Nanobody variants against a bacterial SRPBCC family protein

Target, an SRPBCC family protein from bacteria: MDDGFAHITSVHSSCMPEKAFARLSDLSQLTDWNFNLKEIQMMGENLARGVLKLNGESILIRLSMDQEMRILHFHLGNSMDSLIPRIMIRVLSHSFQGESTTGCVITMIAWKVAGMDEERWRGLKAAHEYEILQIKAILESKEC

Starting nanobody, numbered sequentially along the chain: EVQLVESGGGLVQAGGSLRLSCVASGITSSLDGMAWYRQPPGNERDWVATIIKEFLFYADSVKGRFTVSRDNAKNTLYLQMNSLEPEDTATYYCWDQRRMIWGQGTLVTVSS

All structures and binding outcomes here were predicted by a model, and none was measured in an assay.

1. Computed against the starting design, G33F was strongly positive for binding. In the binder's CDR1, glycine had only grazed target Y130, whereas phenylalanine packed against target E129, Y130 and L133. The ring probably covered a helical surface that glycine, with no side chain, had left bare. The pose also shifted: binder T50 reached target Y130, binder Q97 hydrogen-bonded to that residue's backbone, and framework D60 formed a salt bridge with target K38, while binder I52 left target A127. This variant became the reference.

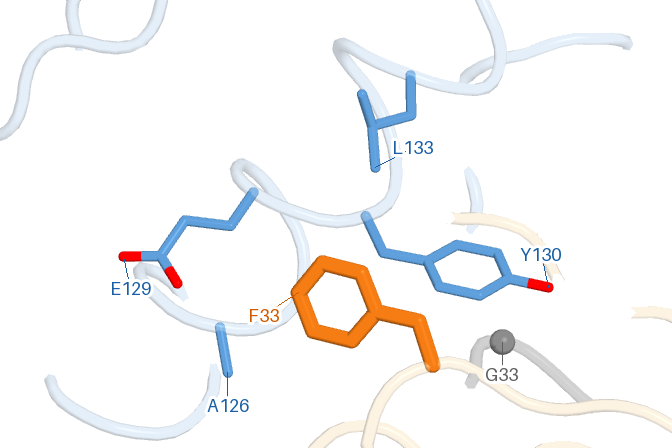
G33F beside target A126, E129, Y130 and L133, with the old side chain in gray, the new one in orange and target residues in blue. In every panel, a dashed line is a polar contact in that particular model; only those that persist from model to model count as bonds in the text.

2. As far as predicted binding went, the combination of I52K, F55E, Q97L and M100W was highly detrimental. The model could not place this variant with confidence. In the reference, I52 and F55 of CDR2 had covered a largely nonpolar target patch including F35, G123 and A126, while in CDR3, Q97 had hydrogen-bonded to target Y130 and Q134, and M100 had touched target A137. Burying new charges and removing hydrogen bonds could both have been costly, but the effects could not be separated.

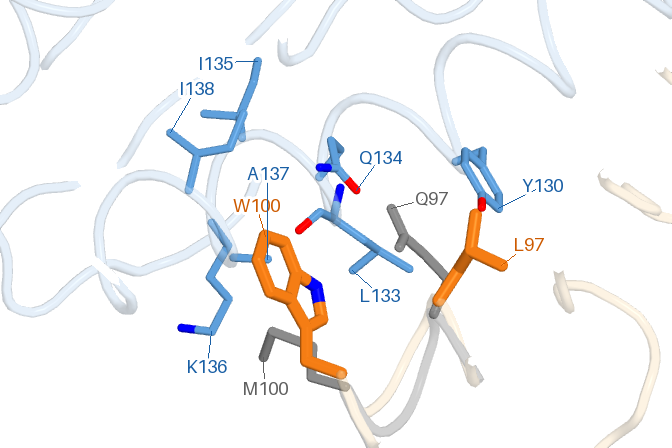
Q97L and M100W near target Y130 and L133 to I138, with the variant laid onto the reference pose.

3. Predicted affinity after S29G, I52L, F57Y and Q97A stood above that of the reference. Binder L52 kept isoleucine's contacts and added target A127, Y57 lay against target F35 and L54 as phenylalanine had, and position 29 made no steady contact either way. Binder A97 still touched target Y130 and L133 but gave up glutamine's hydrogen bonds. Binder W95 now packed on target Y130 and Q134 and hydrogen-bonded to Q134, perhaps using room that alanine had freed. Although the D60 salt bridge was lost, the set helped as a whole and was carried forward as the reference.

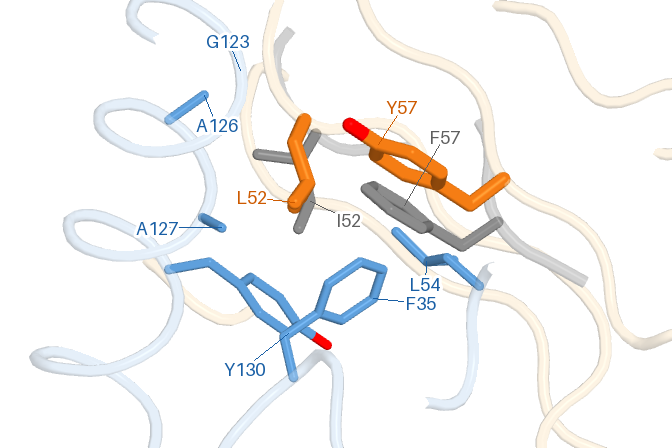
I52L and F57Y among target F35, L54, G123, A126, A127 and Y130.

4. The computed effect of F33K, relative to the reference, was strongly negative for binding. Lysine retained the contact with target Y130 but not those with E129 and L133, and binder A97 also lost target L133. A positive charge near a glutamate might have looked attractive, yet no salt bridge appeared. The site seemed to need the broad nonpolar face of a ring more than a flexible, charged chain.

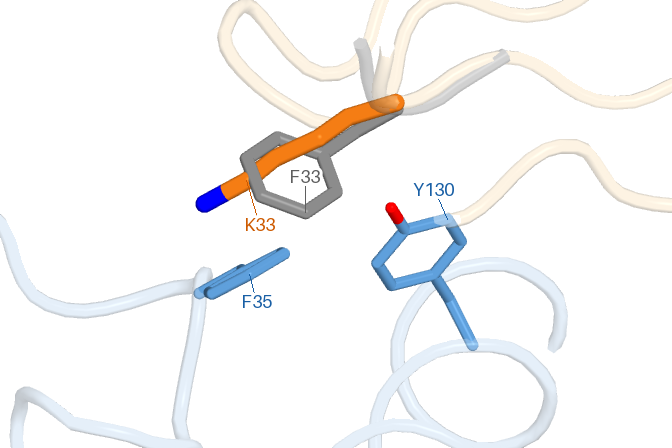
F33K with target F35 and Y130, the reference binder laid onto the variant's pose.

5. For predicted binding to the target, T50A was beneficial. Both threonine and alanine at this CDR2 position packed on target F35. Elsewhere, binder D60 regained its salt bridge with target K38, and binder L52 lost target A126. Removing a branched, hydroxyl-bearing side chain beside an aromatic ring may have let the surfaces settle together more comfortably. The variant became the new reference.

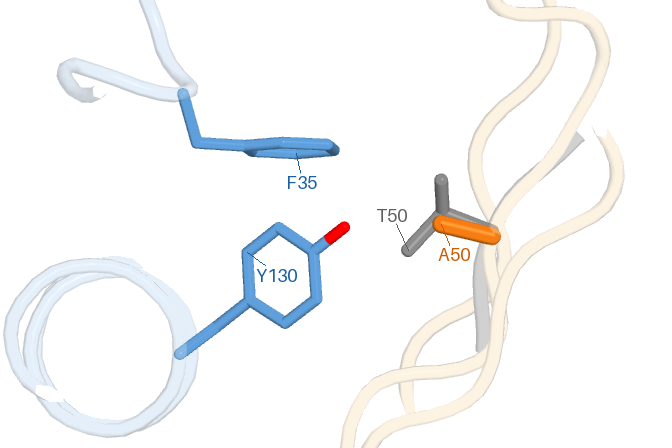
T50A next to target F35 and Y130.

6. Modelled affinity after L52I, E54W, Y57L and A97V fell far below that of the reference, and no reliable pose emerged. The set removed the salt bridge from binder E54 to target R122, took away the ring lying against target F35 and L54, and put a branched side chain at position 97 beside target Y130. Isoleucine had been accommodated at position 52 in earlier designs, so it was a less obvious suspect, but no substitution could be singled out.

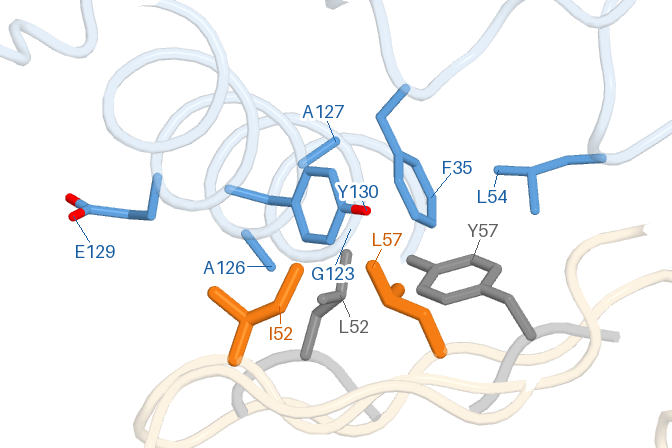
L52I and Y57L with target F35, L54, G123, A126, A127, E129 and Y130.

7. Computed against the reference, F33R, A50W, L52M and M100Y together were strongly negative for binding. Without a trustworthy pose, only the old contacts offered clues. Arginine replaced the ring that had covered target E129, Y130 and L133, recalling the lysine of variant 4, and tryptophan demanded much more room than alanine beside target F35. Either could have disrupted the fit, as could the changes at binder positions 52 and 100.

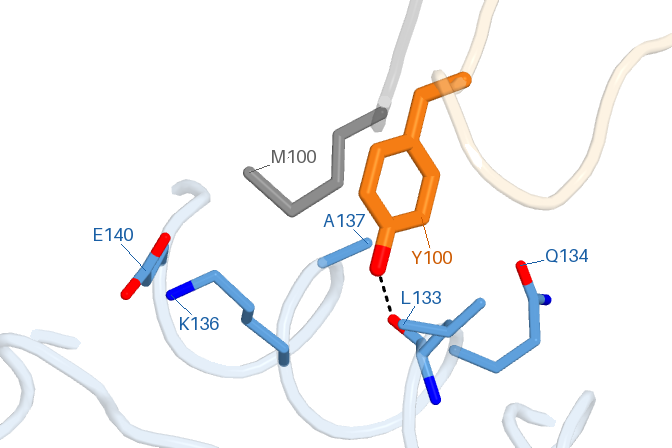
M100Y near target L133, Q134, K136, A137 and E140.

8. As far as predicted binding went, M100Y alone was detrimental. Methionine in CDR3 had rested on target K136 and A137, but tyrosine reached only A137. The losses spread to its neighbours: binder W95 no longer packed on target Y130 or A137, and binder A97 left target L133. A flexible methionine probably followed the helix surface better than a rigid ring did. The decline was smaller than in variant 7, suggesting that the other substitutions there had added to the damage.

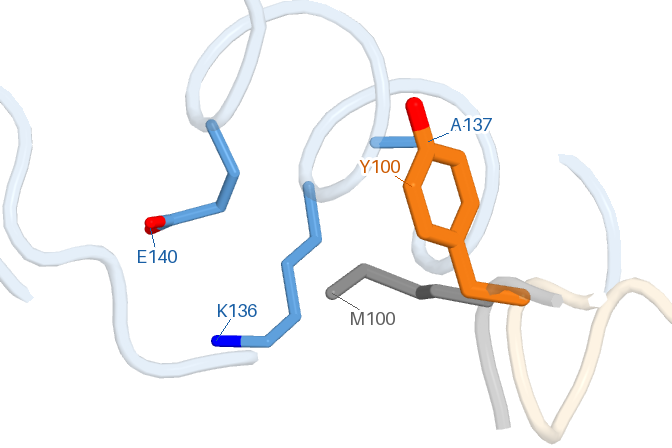
M100Y beside target K136, A137 and E140.

9. Predicted affinity after F33N, L52R, E54D and R98G stood far below that of the reference. The complex could not be modelled confidently. Binder F33 and L52, which had both packed on target Y130, became polar and charged respectively, plausibly spoiling the nonpolar centre of the interface. Aspartate also shortened the acidic side chain that had paired with target R122. Binder R98 had only brushed target L133, although a glycine there might have loosened CDR3.

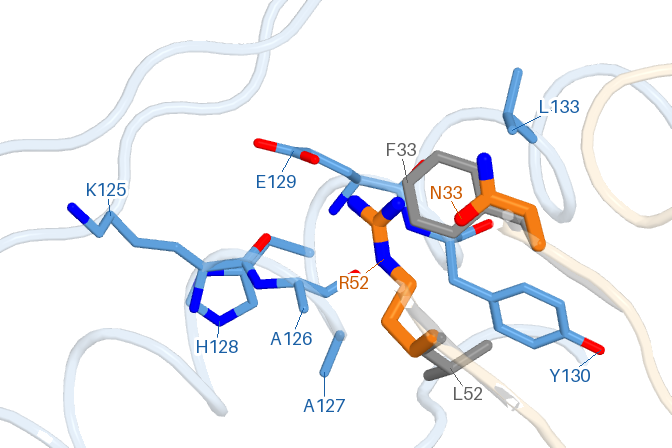
F33N and L52R near target K125 to Y130 and L133, with the variant laid onto the reference pose.

10. In the computed comparison with the reference, F33P, L52R, R98M and M100W were strongly negative for binding. Again the binder found no dependable placement. As in variant 9, the ring at position 33 was gone, and arginine replaced the leucine that had sat against target F35, A127 and Y130. Proline could also have strained the CDR1 backbone, and tryptophan was a bulky replacement for M100, but the individual costs remained unknown.

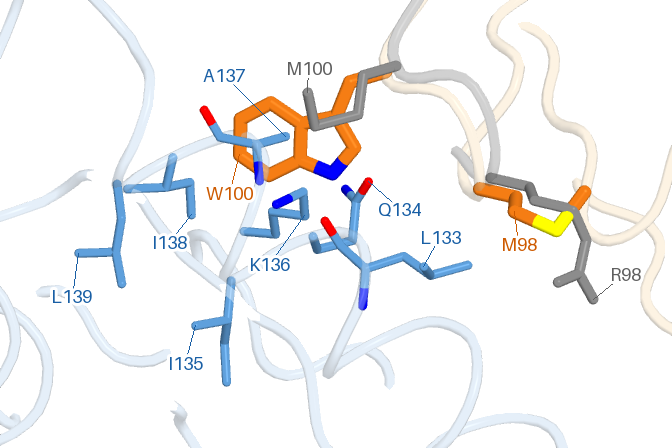
R98M and M100W near target L133 to L139, with the variant laid onto the reference pose.

11. For predicted binding, G29S was essentially neutral. Neither glycine nor serine at this CDR1 position made a lasting contact with the target. Because the substitution reversed one part of variant 3, it suggested that S29G had contributed little to that gain. The reference kept its glycine.

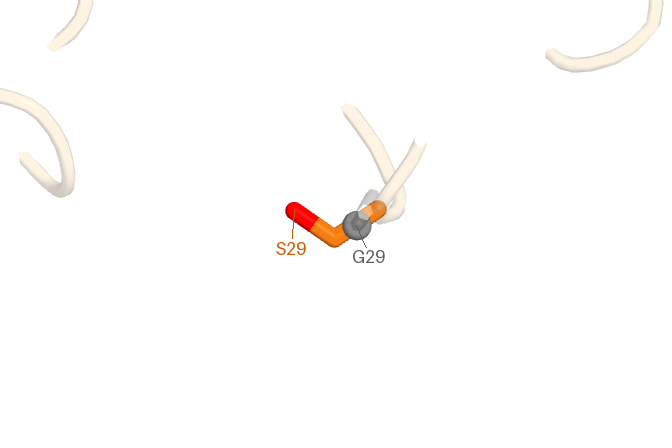
G29S, with no target residue close enough to be drawn.

12. Modelled affinity after F55R lay far below that of the reference. Phenylalanine in CDR2 had packed on target R122, G123 and A126. Arginine instead touched target A137, much farther along the helix, with the binder in a different pose. Glycine and alanine leave a shallow surface on which a ring can lie, and a positive charge would probably have been unwelcome there beside target R122.

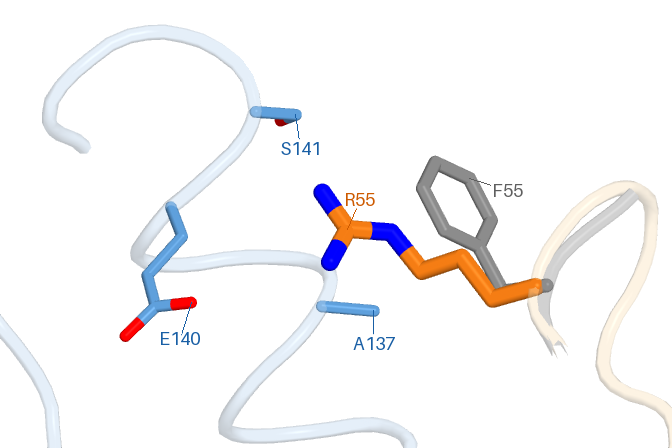
F55R with target A137, E140 and S141, the reference binder laid onto the variant's pose.

13. Computed against the reference, Y57F was roughly flat for binding. Both rings packed on target F35 and L54, and binder L52 regained target A126 without an evident benefit. The tyrosine hydroxyl therefore seemed dispensable, and the reference retained Y57. Together with variant 11, this pointed to I52L, Q97A or both as the likely source of the gain in variant 3.

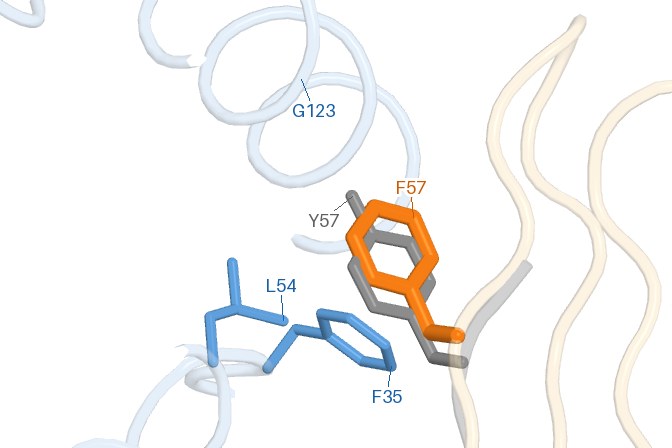
Y57F beside target F35, L54 and G123.

14. As far as predicted binding went, A97F was highly detrimental. Alanine in CDR3 had touched target Y130 and L133, while the larger phenylalanine touched only Y130. Binder W95 lost target Y130, framework W47 lost target F35, and the salt bridge from binder D60 to target K38 broke. Such scattered losses suggested that the ring had wedged the surfaces apart: extra nonpolar area was of little use without room for it.

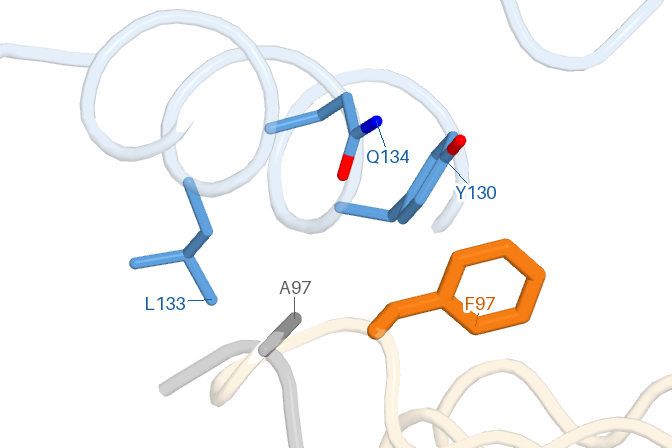
A97F near target Y130, L133 and Q134.

15. Predicted affinity after F55Q stood far below that of the reference. The packing on target R122, G123 and A126 disappeared, glutamine found no steady partner, and the binder adopted another pose. Since glutamine is uncharged, repulsion alone was unlikely to explain variant 12. Both results fitted the idea that this patch needed a nonpolar, probably aromatic, cover.

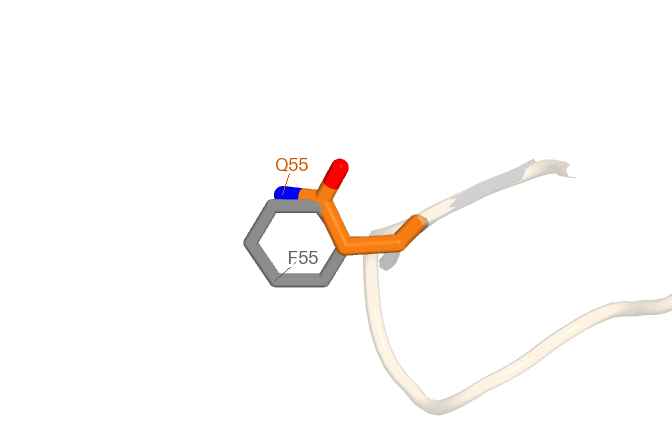
F55Q, with the reference binder laid onto the variant's pose and no target residue close enough to be drawn.

16. The computed effect of L52Y was strongly negative for binding relative to the reference. Leucine had fitted against target F35, A127 and Y130. In an altered pose, tyrosine packed on target Y130, L133 and Q134 and hydrogen-bonded to Q134 and the backbone of L133. The ring was probably too large for the original site, and its new hydrogen bonds evidently did not make up for the arrangement that was lost.

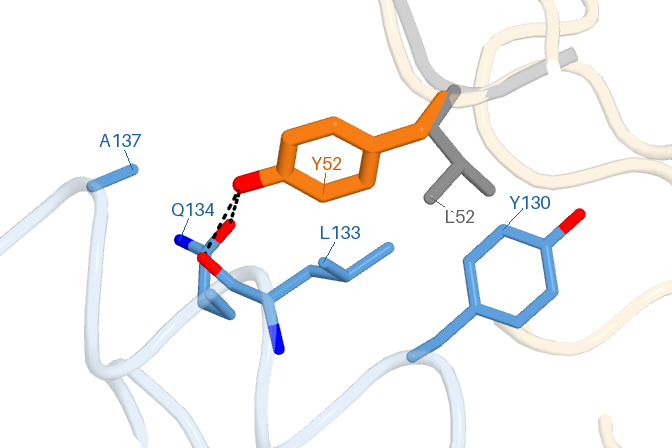
L52Y with target Y130, L133, Q134 and A137, the reference binder laid onto the variant's pose.

17. For predicted binding to the target, L52W was highly detrimental. This time the model settled on no credible pose. Tryptophan is largely nonpolar but much bulkier than leucine, so the result supported a size limit in the space bounded by target F35, A127 and Y130.

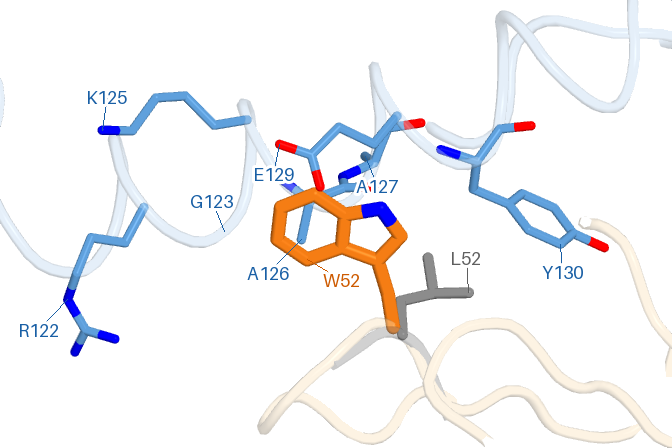
L52W near target R122, G123, K125, A126, A127, E129 and Y130, with the variant laid onto the reference pose.

18. Modelled affinity after F33I, L52I, F55Y and Y57R fell far below that of the reference, and the binder's placement was uncertain. The set removed the rings that had covered target E129, Y130 and L133 and target F35 and L54, the latter in exchange for a charge. The changes at binder positions 52 and 55 were more conservative, but none of these substitutions was tested alone, so the cause stayed unresolved.

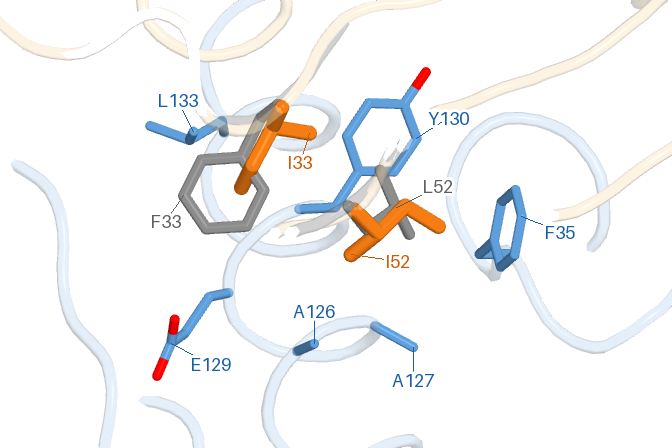
F33I and L52I near target F35, A126, A127, E129, Y130 and L133, with the variant laid onto the reference pose.

The best design overall was variant 5, which carried S29G, G33F, T50A, I52L, F57Y and Q97A. Its interface was modelled with confidence, and its predicted binding was far better than that of the starting nanobody.

Final sequence: EVQLVESGGGLVQAGGSLRLSCVASGITGSLDFMAWYRQPPGNERDWVAAILKEFLYYADSVKGRFTVSRDNAKNTLYLQMNSLEPEDTATYYCWDARRMIWGQGTLVTVSS

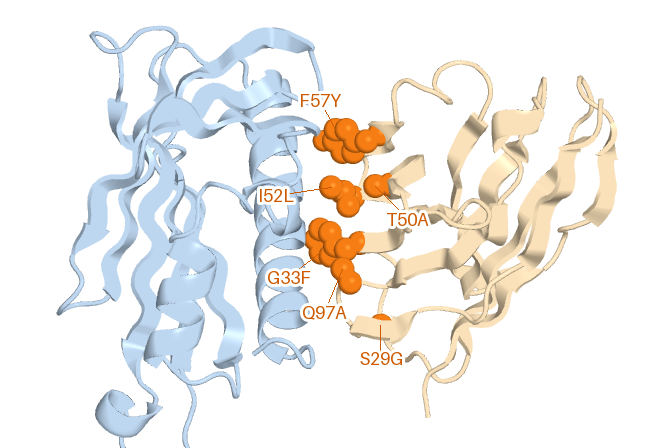
The whole final complex, with the target in pale blue, the binder in pale orange and side chains that differ from the start as orange spheres.

The predictions favored close nonpolar packing along the target's helical surface from R122 to A137 and on the loop residues F35 and L54. Phenylalanine was preferred at binder position 33, over target E129, Y130 and L133, and at position 55, over target R122, G123 and A126. Position 52 suited a medium aliphatic side chain such as leucine, and position 57 accepted either phenylalanine or tyrosine. Alanine suited position 50 and, with less direct evidence, position 97, where it may have left W95 room to pack on target Y130 and hydrogen-bond to Q134. Flexible methionine was preferred to tyrosine at position 100.

Around this core, the final model placed binder W47 against target F35 and K53, and formed salt bridges from binder K53, E54 and D60 to target E129, R122 and K38 respectively, although none of these was tested in isolation. The predictions argued against replacing the rings at binder positions 33 and 55 with charged or strongly polar side chains, and against forcing aromatic bulk into positions 52, 97 and 100.